Mutating a minibinder against a 2'-5' RNA ligase family protein

The target was a 2'-5' RNA ligase family protein from Thermomonosporaceae.

Target sequence: MELGLMLPMPADLSEPIERFRARHPHWASRPMRSRPHLSIKGGAGLSDDPACLDLLRRITARTAPFEVRLGDLAVFPGEDRVLHLRVESPGWTRLHRTLVDTIARHTNAEMHPLEIAGWIPHVTVLRLTAEALEQRERVFAEAHRTGLPANTSFTARSLSMQHLDAVADWWKPVHTFDLGGPA

Starting binder: FDYGDEFYVPTDDLIVYFEDRVEKALNVINDPGVSAADVKLEIKHLKKQYKILKKYVRRNKKFLTEEEKERFQKILDDMEEYYEKLKEAYKEKQ

Modelled complex:
């Protein structure tokens, strides 16, 4: 079972990104498989076993809700040409580290290097074609005109454990963990 | 889970991470107090890390500077060498 943990975006911040995606399918190198979100833990060491779920509940029960600040629109270097909104959130950084360290202690799974070595939090907008990247000034102008939620914020109040549904080719929630909630 | 899509790590930080991993492997090779079981676990981890890094370098080669390519190549070479040395250390602890 392919699993991951993410922080859901509020609908009012997600909607402009979804609208931008829908208006510009020709700029995407491949379809998105999830609603806009902020990932916080990859699948290594995750399971839906009661022991793992109890571990996650204990972590989230002692984690107060925290601010997620969306920064500027940018594109990561590399083959995937990920158009994204940068995230600044000390709460994300602390929770991400806690998840990685705690899960590594409880399992024999080795954590993926990308989730250990200084992962930059972000919200993916699109993966751009090479042609779209050559037009990045136009892409950024359209993102601005569409009202992508750069330089705004929201409060993270829960984690969503999601499963990749192979038939639908889409990530679906399977468990929710409230920050500061009951264990 | 598409780590290339969902996760991004700056190249310098990734280089530092893998440099620390090969140093850890060398420390295991040189520590007579490490158990055979822990040496075997380090062999498994280093082999997995090598495959991940080799794939990453292949996919990103045209976006890496010559200096970055050289540092990654040294890491890959050290992983190959230390993998063999870990196997020797495991054999000696049997």

Every structure and binding effect described here was computed, not measured.

Round 1. Binder Asn60, in helix 2, was changed to Gln, and predicted affinity rose. Asn had only grazed target Gly78 and Glu79, whereas Gln hydrogen-bonded to the Glu79 backbone, probably because its extra methylene gave it the reach. This became the working design.

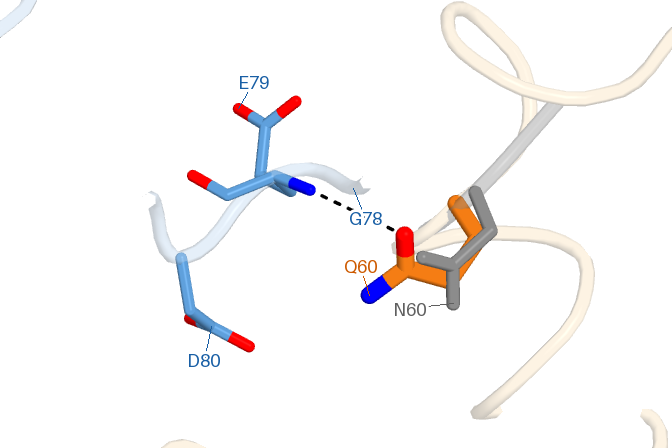
Asn60 to Gln near target Gly78, Glu79 and Asp80, with the old side chain gray, the new one orange and target residues blue. Each close-up shows one of several predicted models, with close polar atoms joined by dashes; the text follows the consensus of the predictions, so the two can differ.

Round 2. Asp5 to Ala, in the binder's N-terminal loop, gave a poorer predicted binder. Ala kept the backbone hydrogen bonds to target His122 and Thr124 and added contact with Arg127, so the contacts did not explain the decline. Losing a negative charge near that arginine may have mattered. Asp5 stayed.

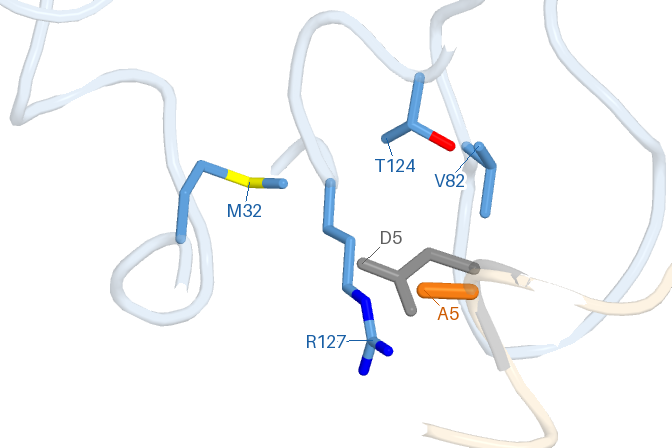
Asp5 to Ala beside target Met32, Val82, Thr124 and Arg127.

Round 3. With binder Asp2 changed to Asn, predicted affinity fell sharply. This loop aspartate had formed salt bridges with target Arg30 and Arg127; the neutral amide merely brushed target Glu2, and neighbouring binder Phe1 lost contacts too. Since Asp and Asn are similar in size, charge was the likely cause. The mutation was dropped.

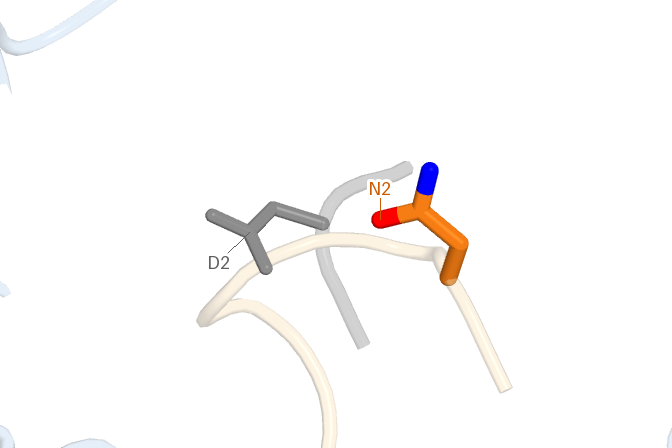
Asp2 to Asn, with the old binder laid onto the new pose and no target residue close enough to draw.

Round 4. Phe7 to Asp and Val9 to Ala were made together in the binder's loop, and the modelled interaction became much stronger. Phe7 had rested against target Gly42, Leu114, Glu115 and Trp119, while Asp hardly reached the target. Ala9 kept valine's contact with target Ala117 but not those with Leu114 and Gly118. Meanwhile, binder Glu6 gained a backbone hydrogen bond to target His122 and binder Asp13 settled against Ala117 and Gly118, although binder Asp2 and Asp5 lost polar contacts. Smaller side chains may have let the loop reseat, but neither mutation could be credited alone. Both entered the working design.

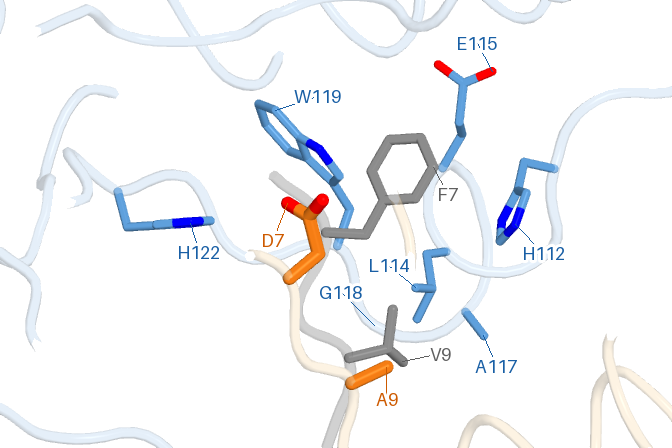
Phe7 to Asp and Val9 to Ala among target Leu114, Glu115, Ala117, Gly118, Trp119 and His122.

Round 5. Changing binder Ala9 to Gly greatly decreased predicted affinity. The contact with target Ala117 vanished, binder Tyr8 came away from target Phe76 and Ile120, and binder Glu6 lost its bond to target His122. Glycine, flexible and lacking the methyl group, probably loosened this stretch of loop. Ala9 was retained.

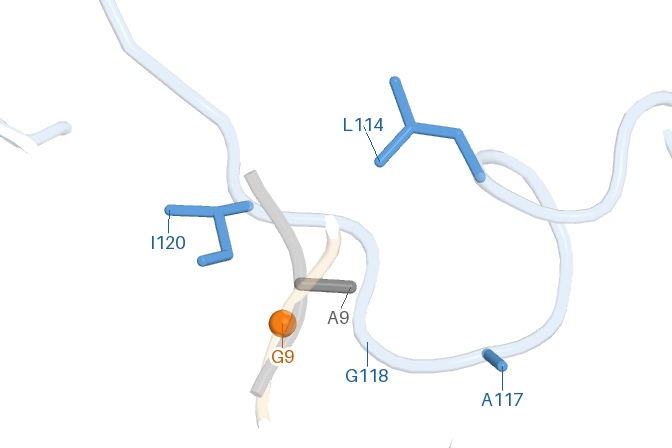
Ala9 to Gly near target Leu114, Ala117, Gly118 and Ile120.

Round 6. Asp5 to Ala, now applied to the updated working design, made a far poorer predicted binder. In this background Asp5 formed salt bridges with target Arg30 and Arg127, whereas Ala only skimmed target Phe76. Losing those bridges plausibly explained why the penalty exceeded that in round 2. The working design was unchanged.

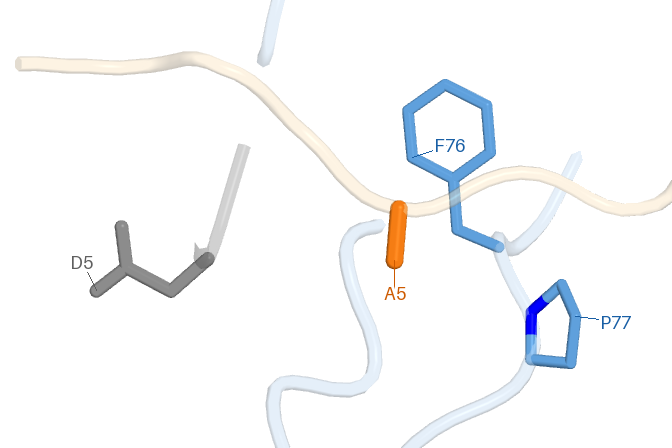
Asp5 to Ala near target Phe76 and Pro77, with the old binder laid onto the new pose.

Round 7. Glu6 to Asp in the binder's loop left predicted affinity about the same. The shorter acid kept the backbone bond to target His122 and still lay against Thr124, but exchanged a hydrogen bond to Thr124 for a salt bridge with target Arg127. The trade appeared even, and it was not carried forward.

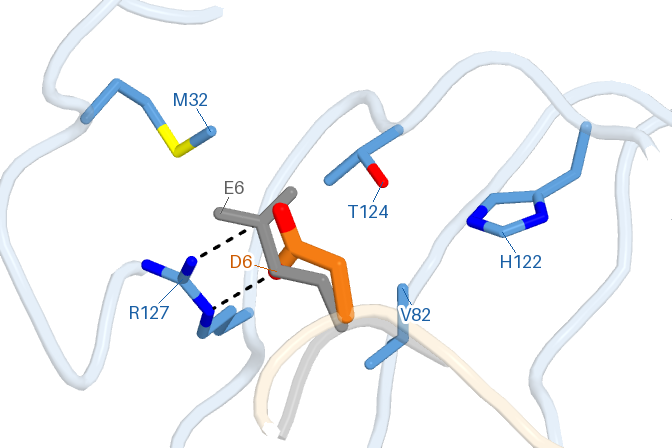
Glu6 to Asp beside target His122, Thr124 and Arg127.

Round 8. Binder Asp5 to Ala was paired with Asp7 to Phe, and the modelled interaction grew much weaker. Ala5 lost both arginine salt bridges, and the restored Phe7 only grazed target Asp80 instead of regaining its earlier contacts. Ala5 alone had already been very costly, so the effect of Phe7 remained unclear. Neither was kept.

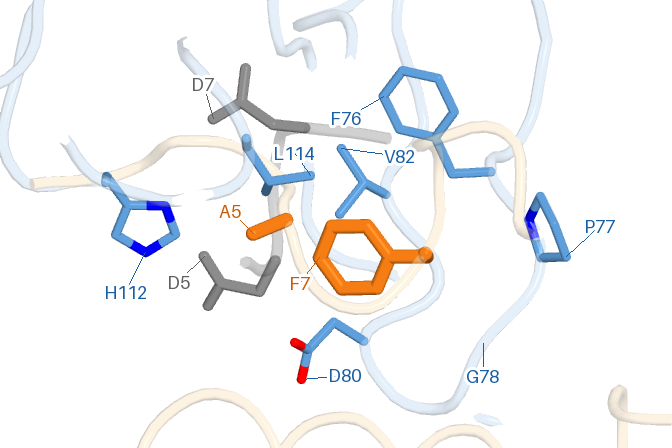
Asp5 to Ala and Asp7 to Phe with target Phe76, Asp80, His112 and Leu114, the old binder laid onto the new pose.

Round 9. After Asp5 to Ala and, in binder helix 2, His45 to Gln, predicted affinity fell steeply. Gln45 preserved histidine's hydrogen bond to the target Asn108 backbone and its contact with Glu110. Ala5 lay against target Phe76 without the salt bridges, whose loss was again the likelier cause. Both mutations were discarded.

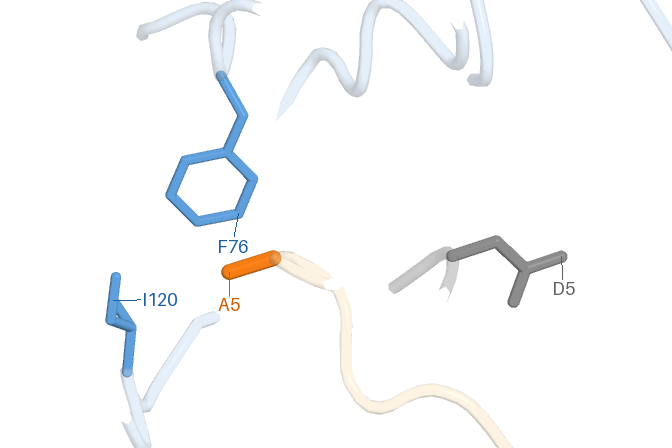
Asp5 to Ala near target Phe76 and Ile120, with the old binder laid onto the new pose.

Round 10. Tyr3 to Asn in the binder's loop weakened the modelled interaction. Tyrosine had nestled against target Gly42, His112, Leu114 and Glu115, hydrogen-bonding to Glu115 and the Gly42 backbone. Asn made only glancing contact with His112 and Leu114 and was presumably too small to fill the site. Tyr3 stayed.

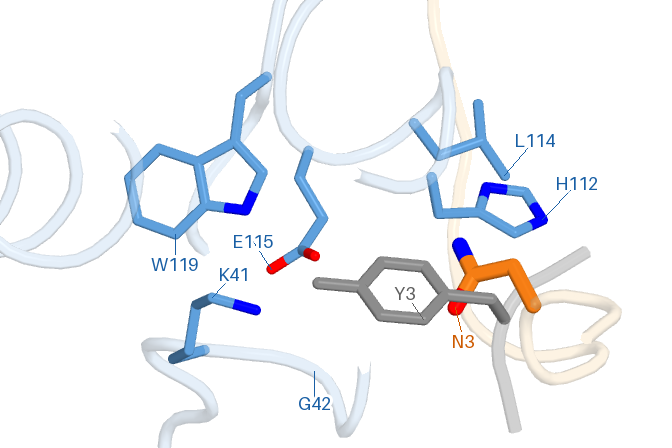
Tyr3 to Asn among target Gly42, His112, Leu114 and Glu115.

Round 11. Arg59 to Asp and Lys62 to Asn, both in binder helix 2, produced no clear change in predicted affinity. Their respective salt bridges to target Asp80 and Glu79 disappeared, but so did a positive charge close to target Arg30, and binder Lys61, Asn62 and Phe63 gained backbone hydrogen bonds to Glu79. Gains and losses may have cancelled. The pair was not adopted.

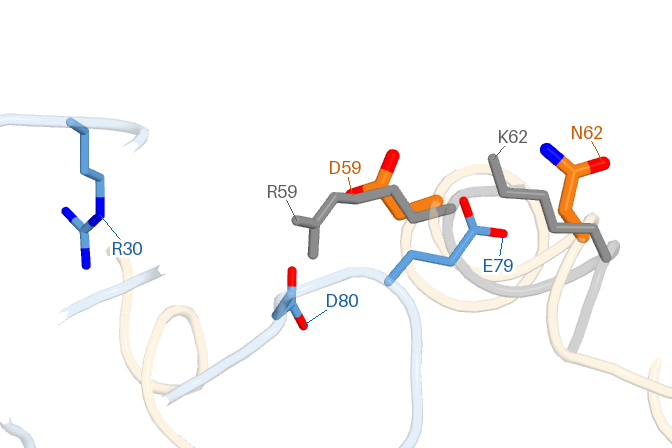
Arg59 to Asp and Lys62 to Asn near target Arg30, Glu79 and Asp80.

Round 12. Combining Glu6 to Asp with Leu41 to Gln in helix 2 yielded a much poorer predicted binder. Asp6 made the same contacts as in round 7, where it had been harmless, which pointed to Gln41 or the combination. Leu41 had leaned on target Asn108; polar Gln scarcely met it, and binder His45 lost its hydrogen bond there. Leucine may have helped seat this part of the helix. Neither mutation was kept.

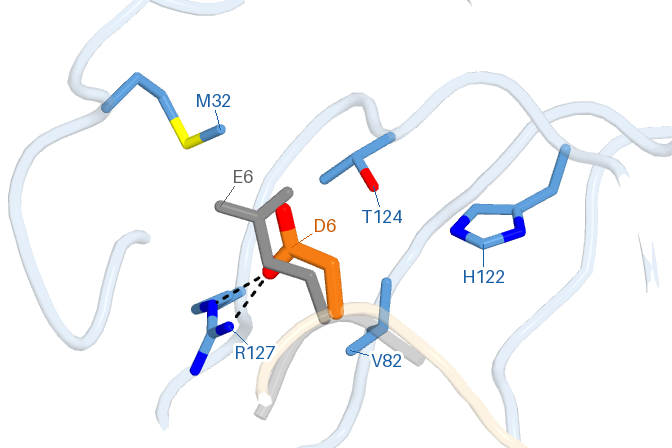
Glu6 to Asp with target Met32, Val82, His122, Thr124 and Arg127.

Round 13. With Arg21 to Asn in binder helix 1 and Leu41 to Ala, predicted affinity decreased greatly. Arg21 had formed a salt bridge with target Glu110, and Leu41 had touched Asn108. The variant could not be placed reliably on the target, so its contacts were unknown and neither mutation could be singled out. It was set aside.

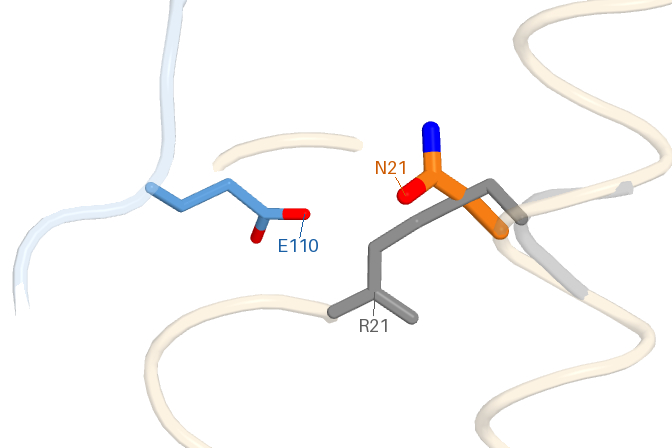
Arg21 to Asn beside target Glu110, with the variant laid onto the earlier design's pose.

Round 14. Ala89 to Leu, in binder helix 3, left the modelled interaction essentially unchanged. Neither residue made lasting contact with the target, consistent with a position outside the interface. Ala89 remained.

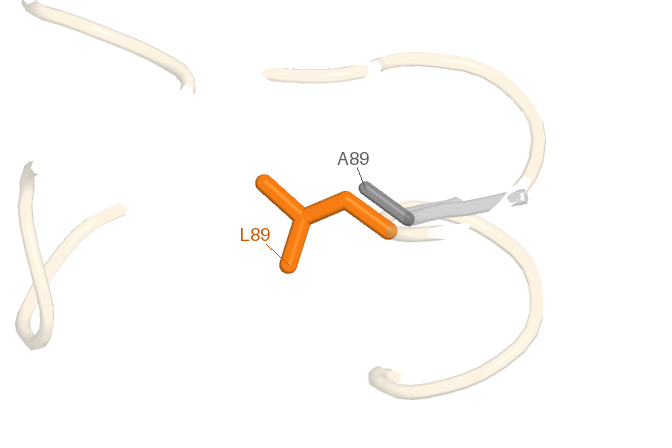
Ala89 to Leu, with no target residue close enough to draw.

Round 15. When binder Tyr3 was changed to Trp, predicted affinity held roughly level. The larger ring kept tyrosine's packing partners and added target Lys41 and Trp119, but tyrosine's hydrogen bonds were lost, as was the bridge from binder Asp5 to target Arg127. Broader packing apparently offset the polar losses. The working design kept Tyr3.

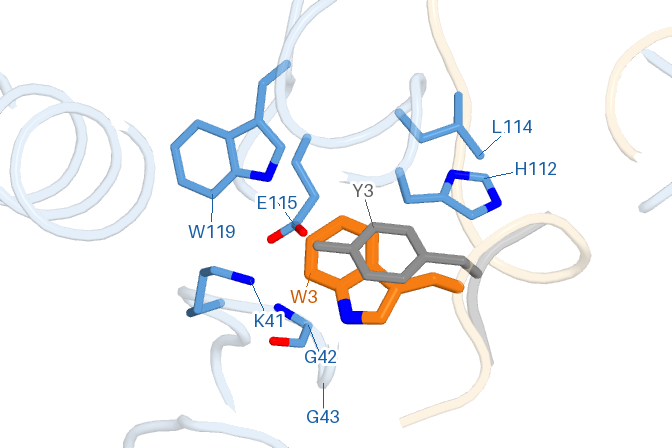
Tyr3 to Trp among target Lys41, Gly42, His112, Leu114, Glu115 and Trp119.

Round 16. Ala25 to Val in helix 1, together with His45 to Tyr, gave a far poorer predicted binder. Ala25 had made no consistent target contact, while His45 had engaged target Asn108 and Glu110. No dependable bound arrangement emerged, so contacts could not explain the result, though added bulk at either position might have disturbed the fit. Both were dropped.

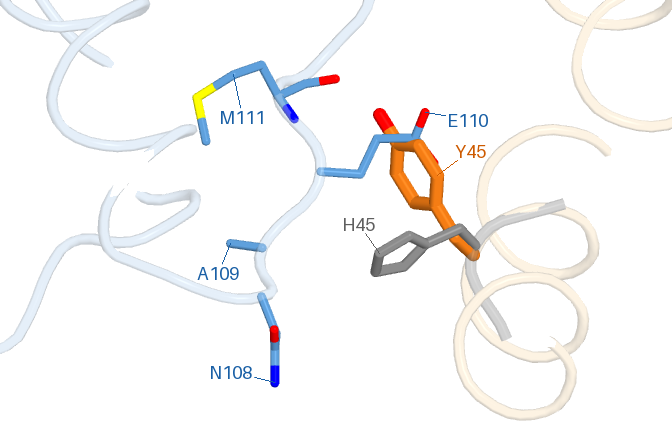
His45 to Tyr near target Asn108, Ala109, Glu110 and Met111, with the variant laid onto the earlier design's pose.

The best design overall came from round 4 and carried Asn60 to Gln, Phe7 to Asp and Val9 to Ala. It was a far better predicted binder than the start, with a confidently modelled interface.

Final binder: FDYGDEDYAPTDDLIVYFEDRVEKALNVINDPGVSAADVKLEIKHLKKQYKILKKYVRRQKKFLTEEEKERFQKILDDMEEYYEKLKEAYKEKQ

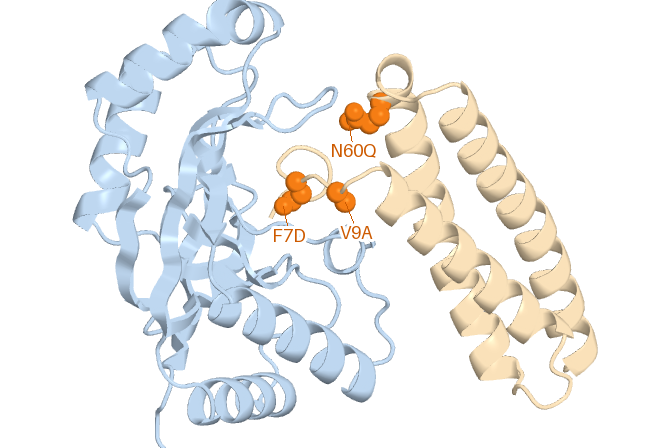
The whole final complex, with the target pale blue, the binder pale orange and side chains that differ from the start as orange spheres.

Against this target, the predictions favored a binder loop mixing acids and aromatics: Asp5 facing target Arg30 and Arg127, Glu or Asp at position 6 near target Thr124, and Tyr or Trp at position 3 against target His112 and Leu114. Binder Tyr8, never varied, lay on target Phe76, Pro77 and Ile120. Asp7 with Ala9 was preferred to the bulkier original pair.

Along the binder's helices, the predictions favored Gln60 reaching the target Glu79 backbone. They also supported keeping Arg21, Leu41 and His45 against target Asn108 and Glu110, though that evidence came from paired mutations. Binder Tyr17, Phe18 and Ile52 supplied untested hydrophobic contacts around target Pro113. The changes to avoid, by these predictions, were neutralizing binder Asp2 or Asp5, putting glycine at position 9, and replacing the ring at position 3 with a small polar side chain.